Minibinder design against a Cohnella 2'-5' RNA ligase family protein

Target sequence: MIHRCIMIFTHFTNQEMIEKIRKIYDPLYGYVDPHITLVFPFKSSIATCELEGHIRKSIRHIKQFKLTLQGITIEKGNYLFLNITKGTESLVELHKQLYTEILSDYYPDFLKTTNYKPHLTLGRTKDLNELDEAYKNCKSLVESFSERITEVTVEIIDENEKSEIEMTIELCK

Starting binder, 63 residues: SERRKEKMEKLRKEAKKQGFSEKAIDIFLKENEGEDIESWTPEELEQMFYFDYHRVVFLLKKQ

In silico complex, binder last:
Amino acid sequence: MIHRCIMIFTHFTNQEMIEKIRKIYDPLYGYVDPHITLVFPFKSSIATCELEGHIRKSIRHIKQFKLTLQGITIEKGNYLFLNITKGTESLVELHKQLYTEILSDYYPDFLKTTNYKPHLTLGRTKDLNELDEAYKNCKSLVESFSERITEVTVEIIDENEKSEIEMTIELCK
Amino acid sequence: SERRKEKMEKLRKEAKKQGFSEKAIDIFLKENEGEDIESWTPEELEQMFYFDYHRVVFLLKKQ
Repeated sequence: MIHRCIMIFTHFTNQEMIEKIRKIYDPLYGYVDPHITLVFPFKSSIATCELEGHIRKSIRHIKQFKLTLQGITIEKGNYLFLNITKGTESLVELHKQLYTEILSDYYPDFLKTTNYKPHLTLGRTKDLNELDEAYKNCKSLVESFSERITEVTVEIIDENEKSEIEMTIELCK
Repeated sequence: SERRKEKMEKLRKEAKKQGFSEKAIDIFLKENEGEDIESWTPEELEQMFYFDYHRVVFLLKKQ
């Protein structure tokens, strides 16, 4: 059985600005690249080809779209998020369609009573004092981050070995 | 404290059903010990586990 998640990895032309912040405040810097989660970690025996077929079917009508991020939000759990200002509807649709059929059984319980809110994490601090300092240091970030999203990515998450990209699936043109 | 125990047990049950290891849950709970977990709903606790899972796996590998 394999742990997987399905994500969009960002590749903005000015991505180094995000990575500079992540290097200071994100414990995941160097272990996973900047991303937006579509399907949360799940463990299954689904074969690679079966998952690929499901994803292609689920997203076959969802067009490539513009993603724009700008502005910073503090969130519960000592998170700093970079706000999504364009592309939320497409992200929500991707999330919804992917969690059908063979993946419907893996829908997290917390999403049954709350709403999926796509986000990109800039950091997670150990306490509220560090969070406040991080926000003050980063709140002047006024740059916009834009790109056309063309694909979704499946990552294998291994508790013992390095995480690896299993596949990428292109959205409809 | 009883409410805290109930939330932790619910998380462990859901995590076990989804195939996550007990060690991963233990690490997650230890790393969030200083948070105001008492104020989190069971749904918020589960959400934070999912958000934190890459970090939990990273920490698990260091053991």

The site runs from the target's Lys76 loop, across Tyr79, Phe40, Pro41 and Phe110, to Ile157 and the acidic loop after it. The binder covers it mainly with helix 3. All structures and outcomes here are computed, and none rests on a binding measurement. Each round alters the incumbent, the best design so far, and is compared with it.

Round 1. Asn32His + Glu44Tyr + Glu46Asp is strongly disfavored by the calculation, which finds no reliable binding mode. In the incumbent, Asn32 on helix 2 hydrogen bonds to target Arg124. On helix 3, Glu44 forms a salt bridge with target Lys76, and Glu46 hydrogen bonds to the backbone of target Asp109 and Phe110. Tyrosine removes the charge, and the shorter aspartate may not reach that backbone.

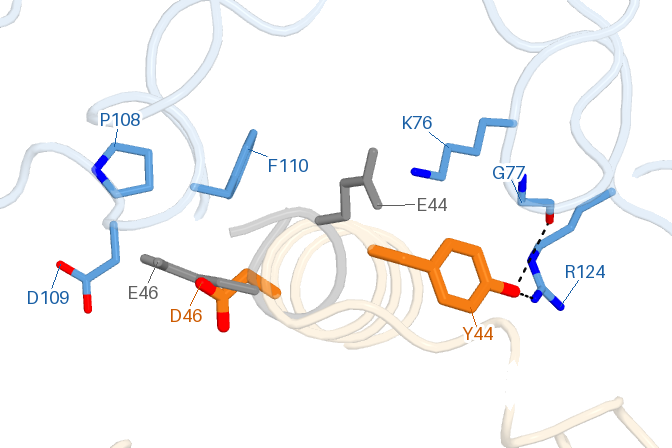
Glu46Asp and Glu44Tyr near target Lys76, Asp109 and Phe110, with old side chains gray, new ones orange and target residues blue. Here and below, any dashes link polar atoms that lie close in one sampled model; the text goes by what most predictions agree on, which may be fewer bonds.

Round 2. The calculation strongly disfavors Glu44Gln + Gln47Val + Tyr50Glu and cannot place the binder with confidence. Binder Gln47 rests on target Phe110, while Tyr50, a turn further along helix 3, lies among target Phe40, Pro41, Pro108 and Phe110. Burying a carboxylate in that nonpolar patch is probably costly, and Gln44 also gives up the charge pairing with target Lys76.

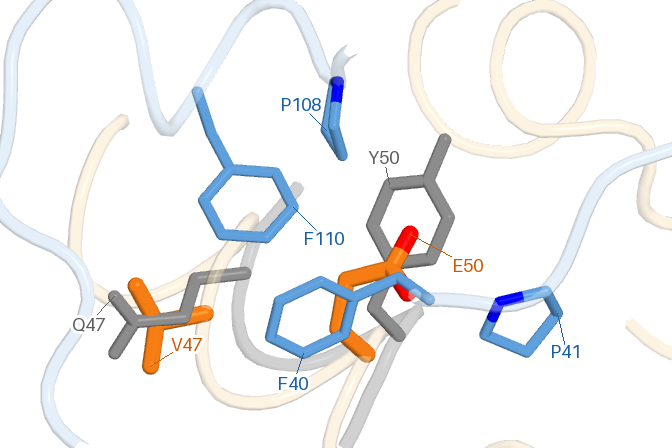
Tyr50Glu and Gln47Val beside target Phe40, Pro41, Pro108 and Phe110.

Round 3. Phe20Leu + Glu46Asp + Tyr50Lys is also heavily disfavored, with no dependable placement. Phe20, in a binder loop, normally touches target His3 and Pro41. A positive charge at binder position 50 may suit the nonpolar patch no better than a negative one, although losing the Phe20 ring or shortening Glu46 could also contribute.

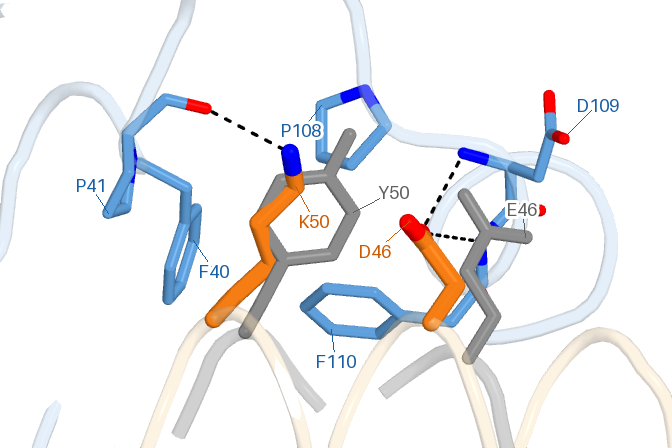
Tyr50Lys and Glu46Asp with target Phe40, Pro41 and Pro108 to Phe110.

Round 4. Tyr50Leu + Tyr53Gln + His54Met is disfavored by a wide margin, and the binder shifts on the target. Leu50 meets target Phe110 and Tyr116 but leaves Phe40 and Pro41. Tyr53 lay against target Pro41 and Ile157, whereas Gln53 hydrogen bonds to target His35 and Thr37. His54 sat among target Met7, Leu28, Val32 and Ile157 and bonded to Glu155, while Met54 only grazes target Leu28. Together, the three rings probably hold helix 3 in register.

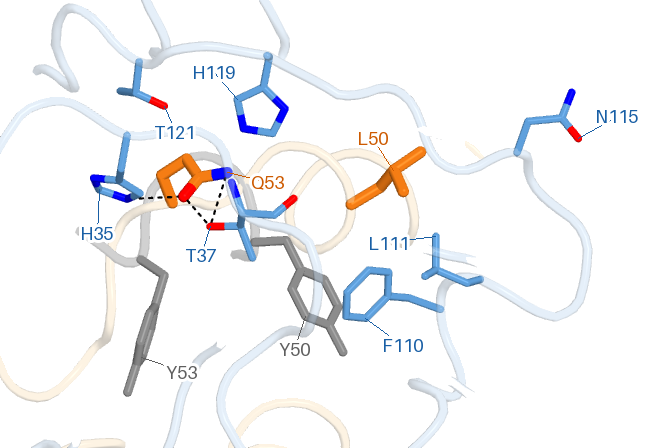
Tyr50Leu and Tyr53Gln near target His35, Thr37 and Phe110, with the old binder superposed on the new pose.

Round 5. For Glu35Gln + Gln47Val + Arg55Gln, the calculation is strongly unfavorable. Binder loop residue 35 trades its hydrogen bond to target Asn78 for contact with Gly77. Val47 still touches target Phe110, and Gln55 keeps target Pro27 but loses Leu28. Binder Phe51 also parts from target Phe40, and binder His54 from target Met7 and Ile157, which suggests that helix 3 sits less snugly.

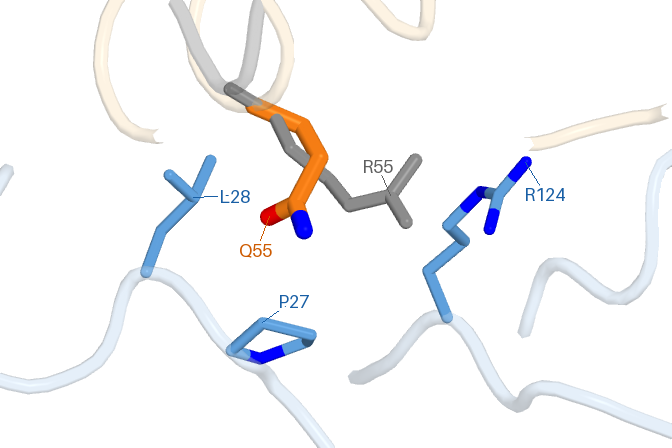
Arg55Gln beside target Pro27, Leu28 and Arg124.

Round 6. Lys10Glu + Glu35Ile + Glu44Asp is disfavored. Position 10 on helix 1 has no persistent target contact in either form, and Asp44 retains the salt bridge to target Lys76. Ile35 rests against target Gly77 and Asn78 but cannot hydrogen bond through its side chain. That loss may matter, as may the departure of binder Phe20 from target His3 and Pro41.

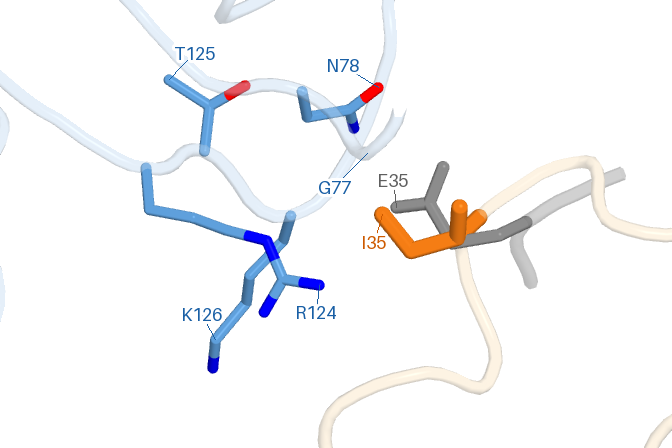
Glu35Ile near target Gly77, Asn78 and Arg124.

Round 7. Ala15Met + Gln18Arg + Lys61Arg is favored by the calculation and becomes the incumbent. Like the alanine, Met15 makes no lasting target contact. On helix 1, Gln18 only brushed the target, but Arg18 forms a salt bridge with target Asp109 and bonds to the backbone of Tyr106 and Tyr107, despite Lys112 nearby. At the end of helix 3, Arg61 keeps the lysine's bonds to the backbone of target Asp158 and Glu161 and adds one to Ser163. Arginine's broad hydrogen-bond donor group plausibly suits both edges of the site, though neither arginine is tested alone.

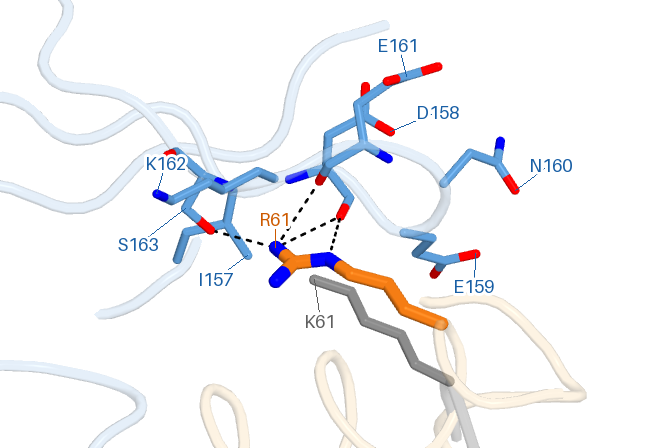
Lys61Arg along target Ile157 to Ser163.

Round 8. Glu35Ser + Phe51Leu + Tyr53Trp is neither favored nor disfavored, so the incumbent stays. Ser35 gives up bonds to target Asn78 and Arg124. Leu51 keeps target Tyr79 but loses Phe40 and His119. Trp53 covers target His3, Pro41 and Ile157 as tyrosine did, and bonds to the Ile157 backbone. The larger ring may offset the losses, or each change may simply be tolerated.

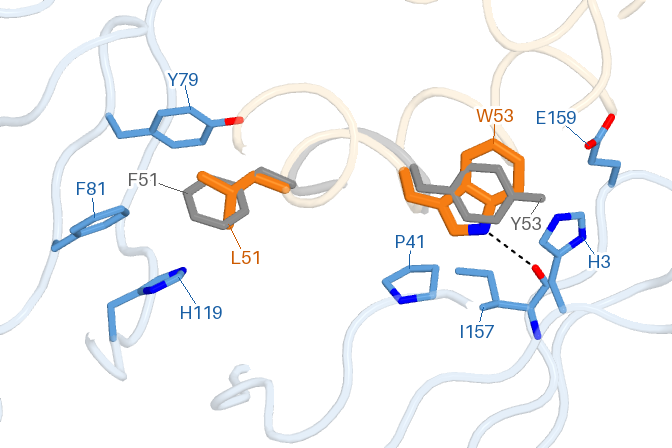
Tyr53Trp and Phe51Leu with target His3, Pro41, Tyr79, His119 and Ile157.

Round 9. Arg18Asn + Glu46Asp + Leu60Phe is sharply disfavored, and its docking is uncertain. Asn18 cannot form the salt bridge to target Asp109, and Asp46 shortens the other side chain that grips this stretch. Phe60 adds bulk where leucine touched target Glu159. Weakening both holds around target Asp109 is a possible cause.

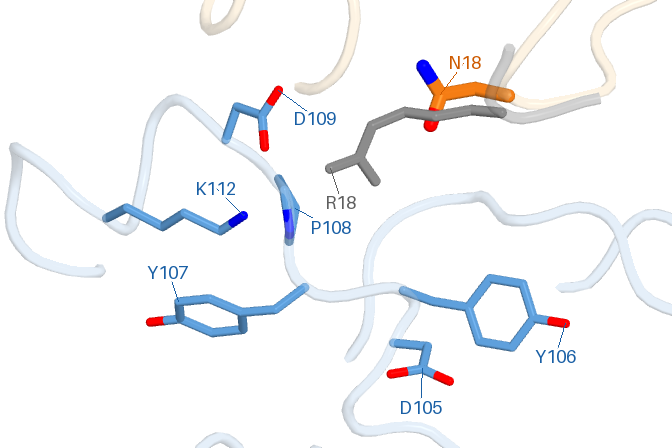
Arg18Asn beside target Asp105 to Asp109 and Lys112.

Round 10. The calculation weighs heavily against Glu44Asp + Glu46Asn + Tyr53His, leaving the placement unresolved. Asp44 could still reach target Lys76 in round 6, so suspicion falls more on the other changes. Asn46 may be too short for the target backbone at Asp109 and Phe110, and His53 offers less surface to target Pro41 and Ile157.

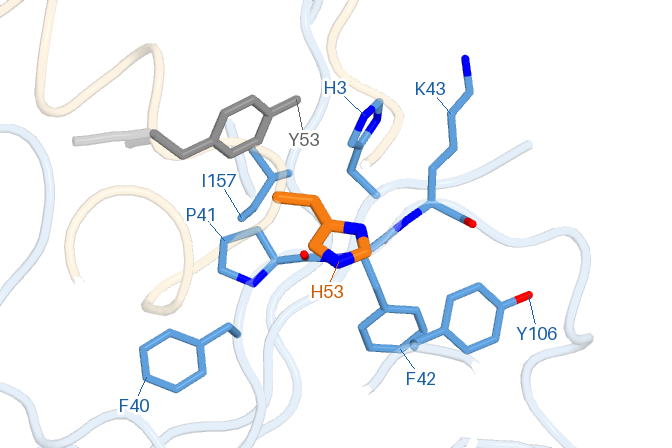
Tyr53His near target His3, Pro41 and Ile157, with the variant superposed on the earlier pose.

Round 11. Ser21Asn + Ser39Gln + Phe58Asp comes out about level and is not carried forward. In the binder's loops, Asn21 preserves the serine's hydrogen bond to target Glu159, and position 39 goes from skimming target Lys76 to no regular contact. Asp58 still touches target Tyr31, suggesting that this helix 3 position does not need a ring.

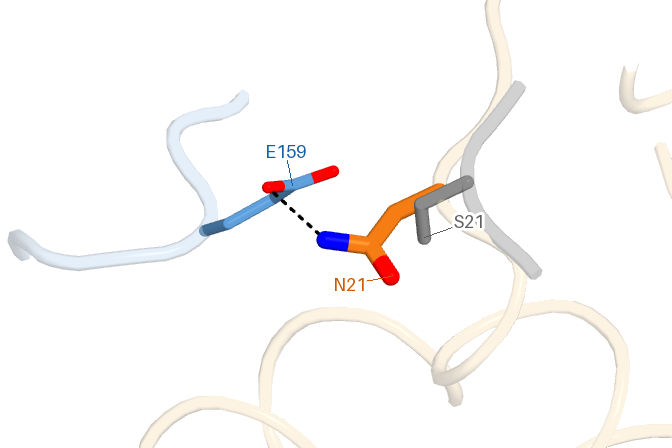
Ser21Asn next to target Glu159.

Round 12. Gly19Tyr + Gln47Trp + Tyr50Val is strongly disfavored. Loop residue Gly19 made a backbone hydrogen bond to target Lys43, which Tyr19 only brushes. Trp47 extends from target Phe110 to Phe40, Tyr79 and His119, but Val50 loses target Phe40 and Pro108. The tryptophan's added contacts apparently do not make up for the smaller residue 50, the lost glycine, or both.

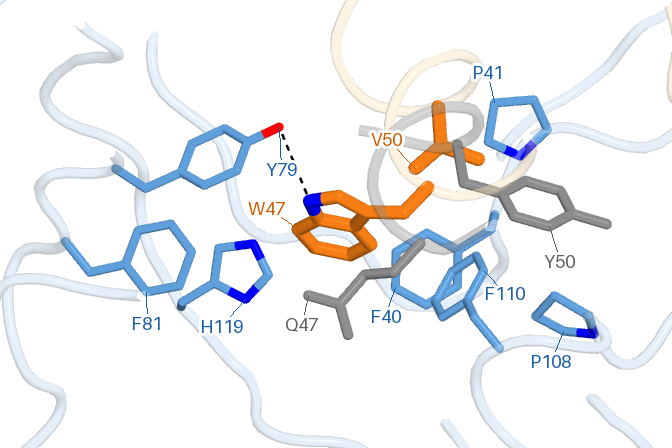
Tyr50Val and Gln47Trp among target Phe40, Pro41, Tyr79, Phe110 and His119.

Round 13. With Arg18Met + Glu43Trp + Met48Glu, the design is heavily disfavored and has no trustworthy placement. Met18 lacks the charge and donors that engaged target Asp109 and the adjacent backbone. On helix 3, Trp43 adds bulk where glutamate touched target Phe110. Met48 lay against target Gly77 and Arg124, and a glutamate there might be repelled by target Glu75.

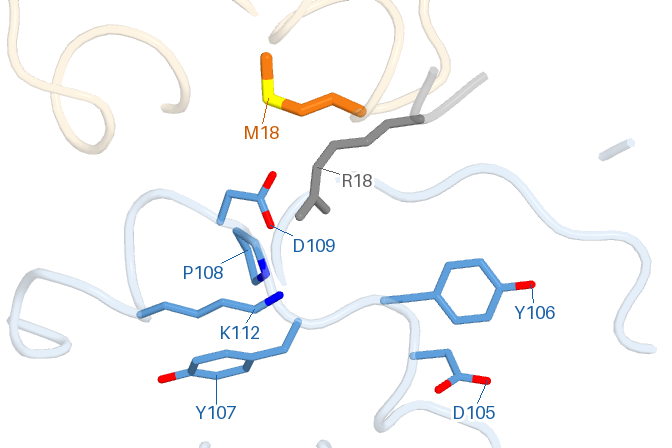
Arg18Met near target Tyr106 to Asp109 and Lys112.

Round 14. The calculation favors Glu31Ile + Met48Lys + Phe58Val, which becomes the incumbent. Position 31 on helix 2 goes from no sustained contact to a light touch on target Arg124, and Val58 keeps the contact with target Tyr31. Lys48 forms a salt bridge with target Glu75 and bonds to the Lys76 backbone. Binder Phe51 and Asp52 also gain backbone hydrogen bonds to target Tyr79. The lysine's charge pairing is the likeliest explanation, but it is not isolated.

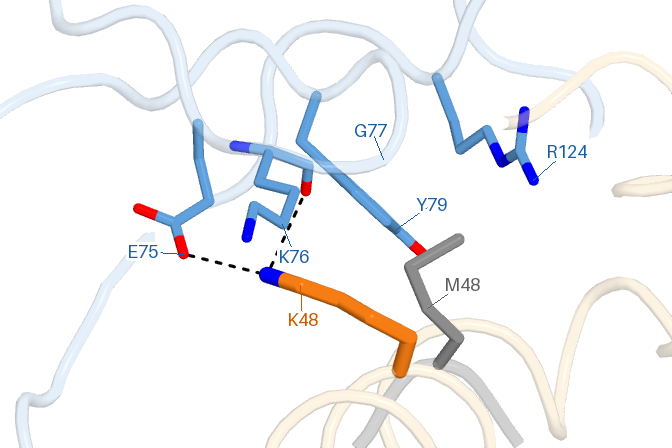
Met48Lys with target Glu75, Lys76, Gly77, Tyr79 and Arg124.

Round 15. Asn32Asp + Phe51Tyr + Asp52Asn is disfavored by a large margin. Asp32 loses the hydrogen bond to target Arg124 despite its complementary charge. Tyr51 bonds to target Asp26 and leaves Phe40, Phe81 and His119, perhaps because its hydroxyl needs a polar partner. Asn52 loses both the salt bridge to target Arg124 and the hydrogen bonds to Tyr79.

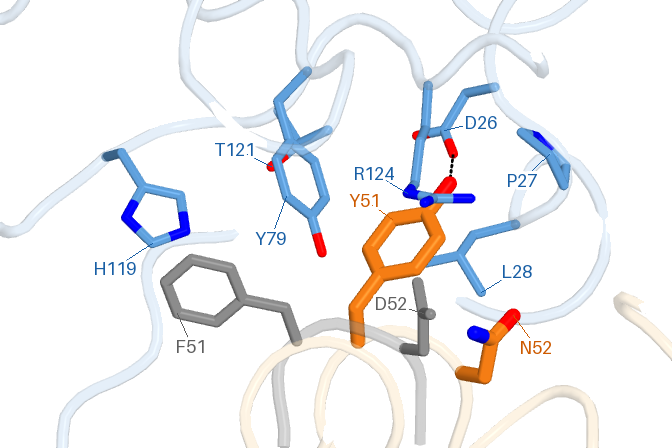
Phe51Tyr and Asp52Asn near target Asp26, Leu28, Tyr79 and Arg124.

Round 16. Phe20Asn + Glu44Trp + Asp52Ile is strongly disfavored, and no convincing complex emerges. The changes remove the ring against target His3 and Pro41, along with the carboxylates paired with target Lys76 and Arg124. Any of these losses could be responsible.

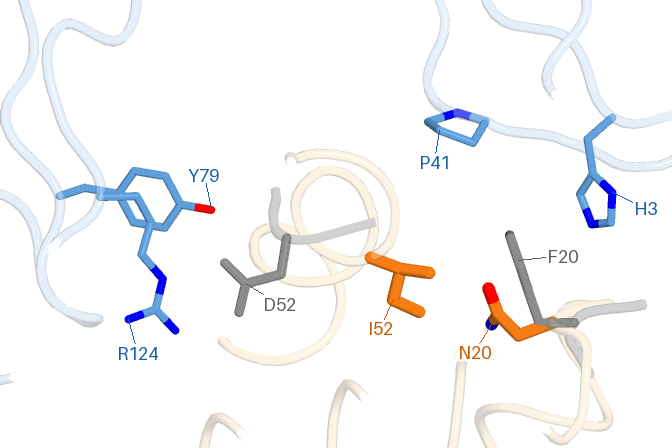
Asp52Ile and Phe20Asn with target His3, Pro41, Tyr79 and Arg124, the variant superposed on the earlier pose.

The best design overall is the round 14 incumbent, carrying Ala15Met + Gln18Arg + Glu31Ile + Met48Lys + Phe58Val + Lys61Arg. The calculation favors it strongly over the start and predicts its interface with confidence.

Final sequence: SERRKEKMEKLRKEMKKRGFSEKAIDIFLKINEGEDIESWTPEELEQKFYFDYHRVVVLLRKQ

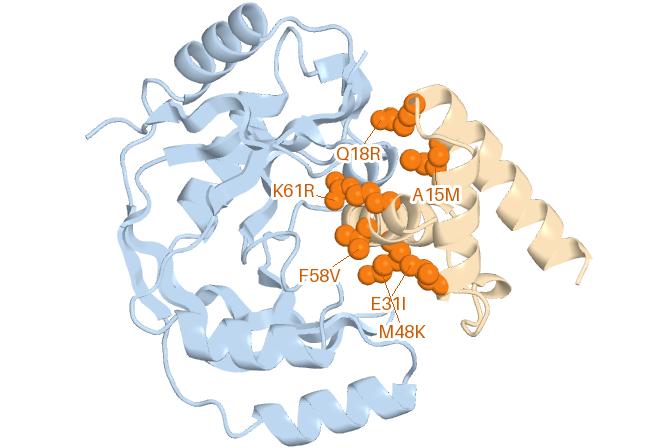
The final complex, with the target pale blue, the binder pale orange and side chains that differ from the start as orange spheres.

For this target, the predictions favor a ring-rich face on binder helix 3. Tyr50 fills the target's Phe40, Pro41 and Phe110 patch, Phe51 meets target Tyr79, and Tyr53 and His54 flank target Ile157. Binder Phe20 adds a ring against target Pro41. Leucine at binder position 51 is tolerated together with tryptophan at 53, and position 58 accepts varied side chains.

Around that core, the predictions favor long or charge-matched polar residues. Binder Arg18 and Glu46 hold the target's Asp109 stretch, and binder Arg61 holds the Asp158 to Ser163 loop. Binder Glu44, Lys48 and Asp52 pair with target Lys76, Glu75 and Arg124, respectively. The changes to avoid are a charged or smaller residue at binder position 50, a shorter one at 46, and loss of charge at 18, 44 or 52. Every design with one of these is strongly disfavored, though each also carries other changes, so the individual contributions remain inferred.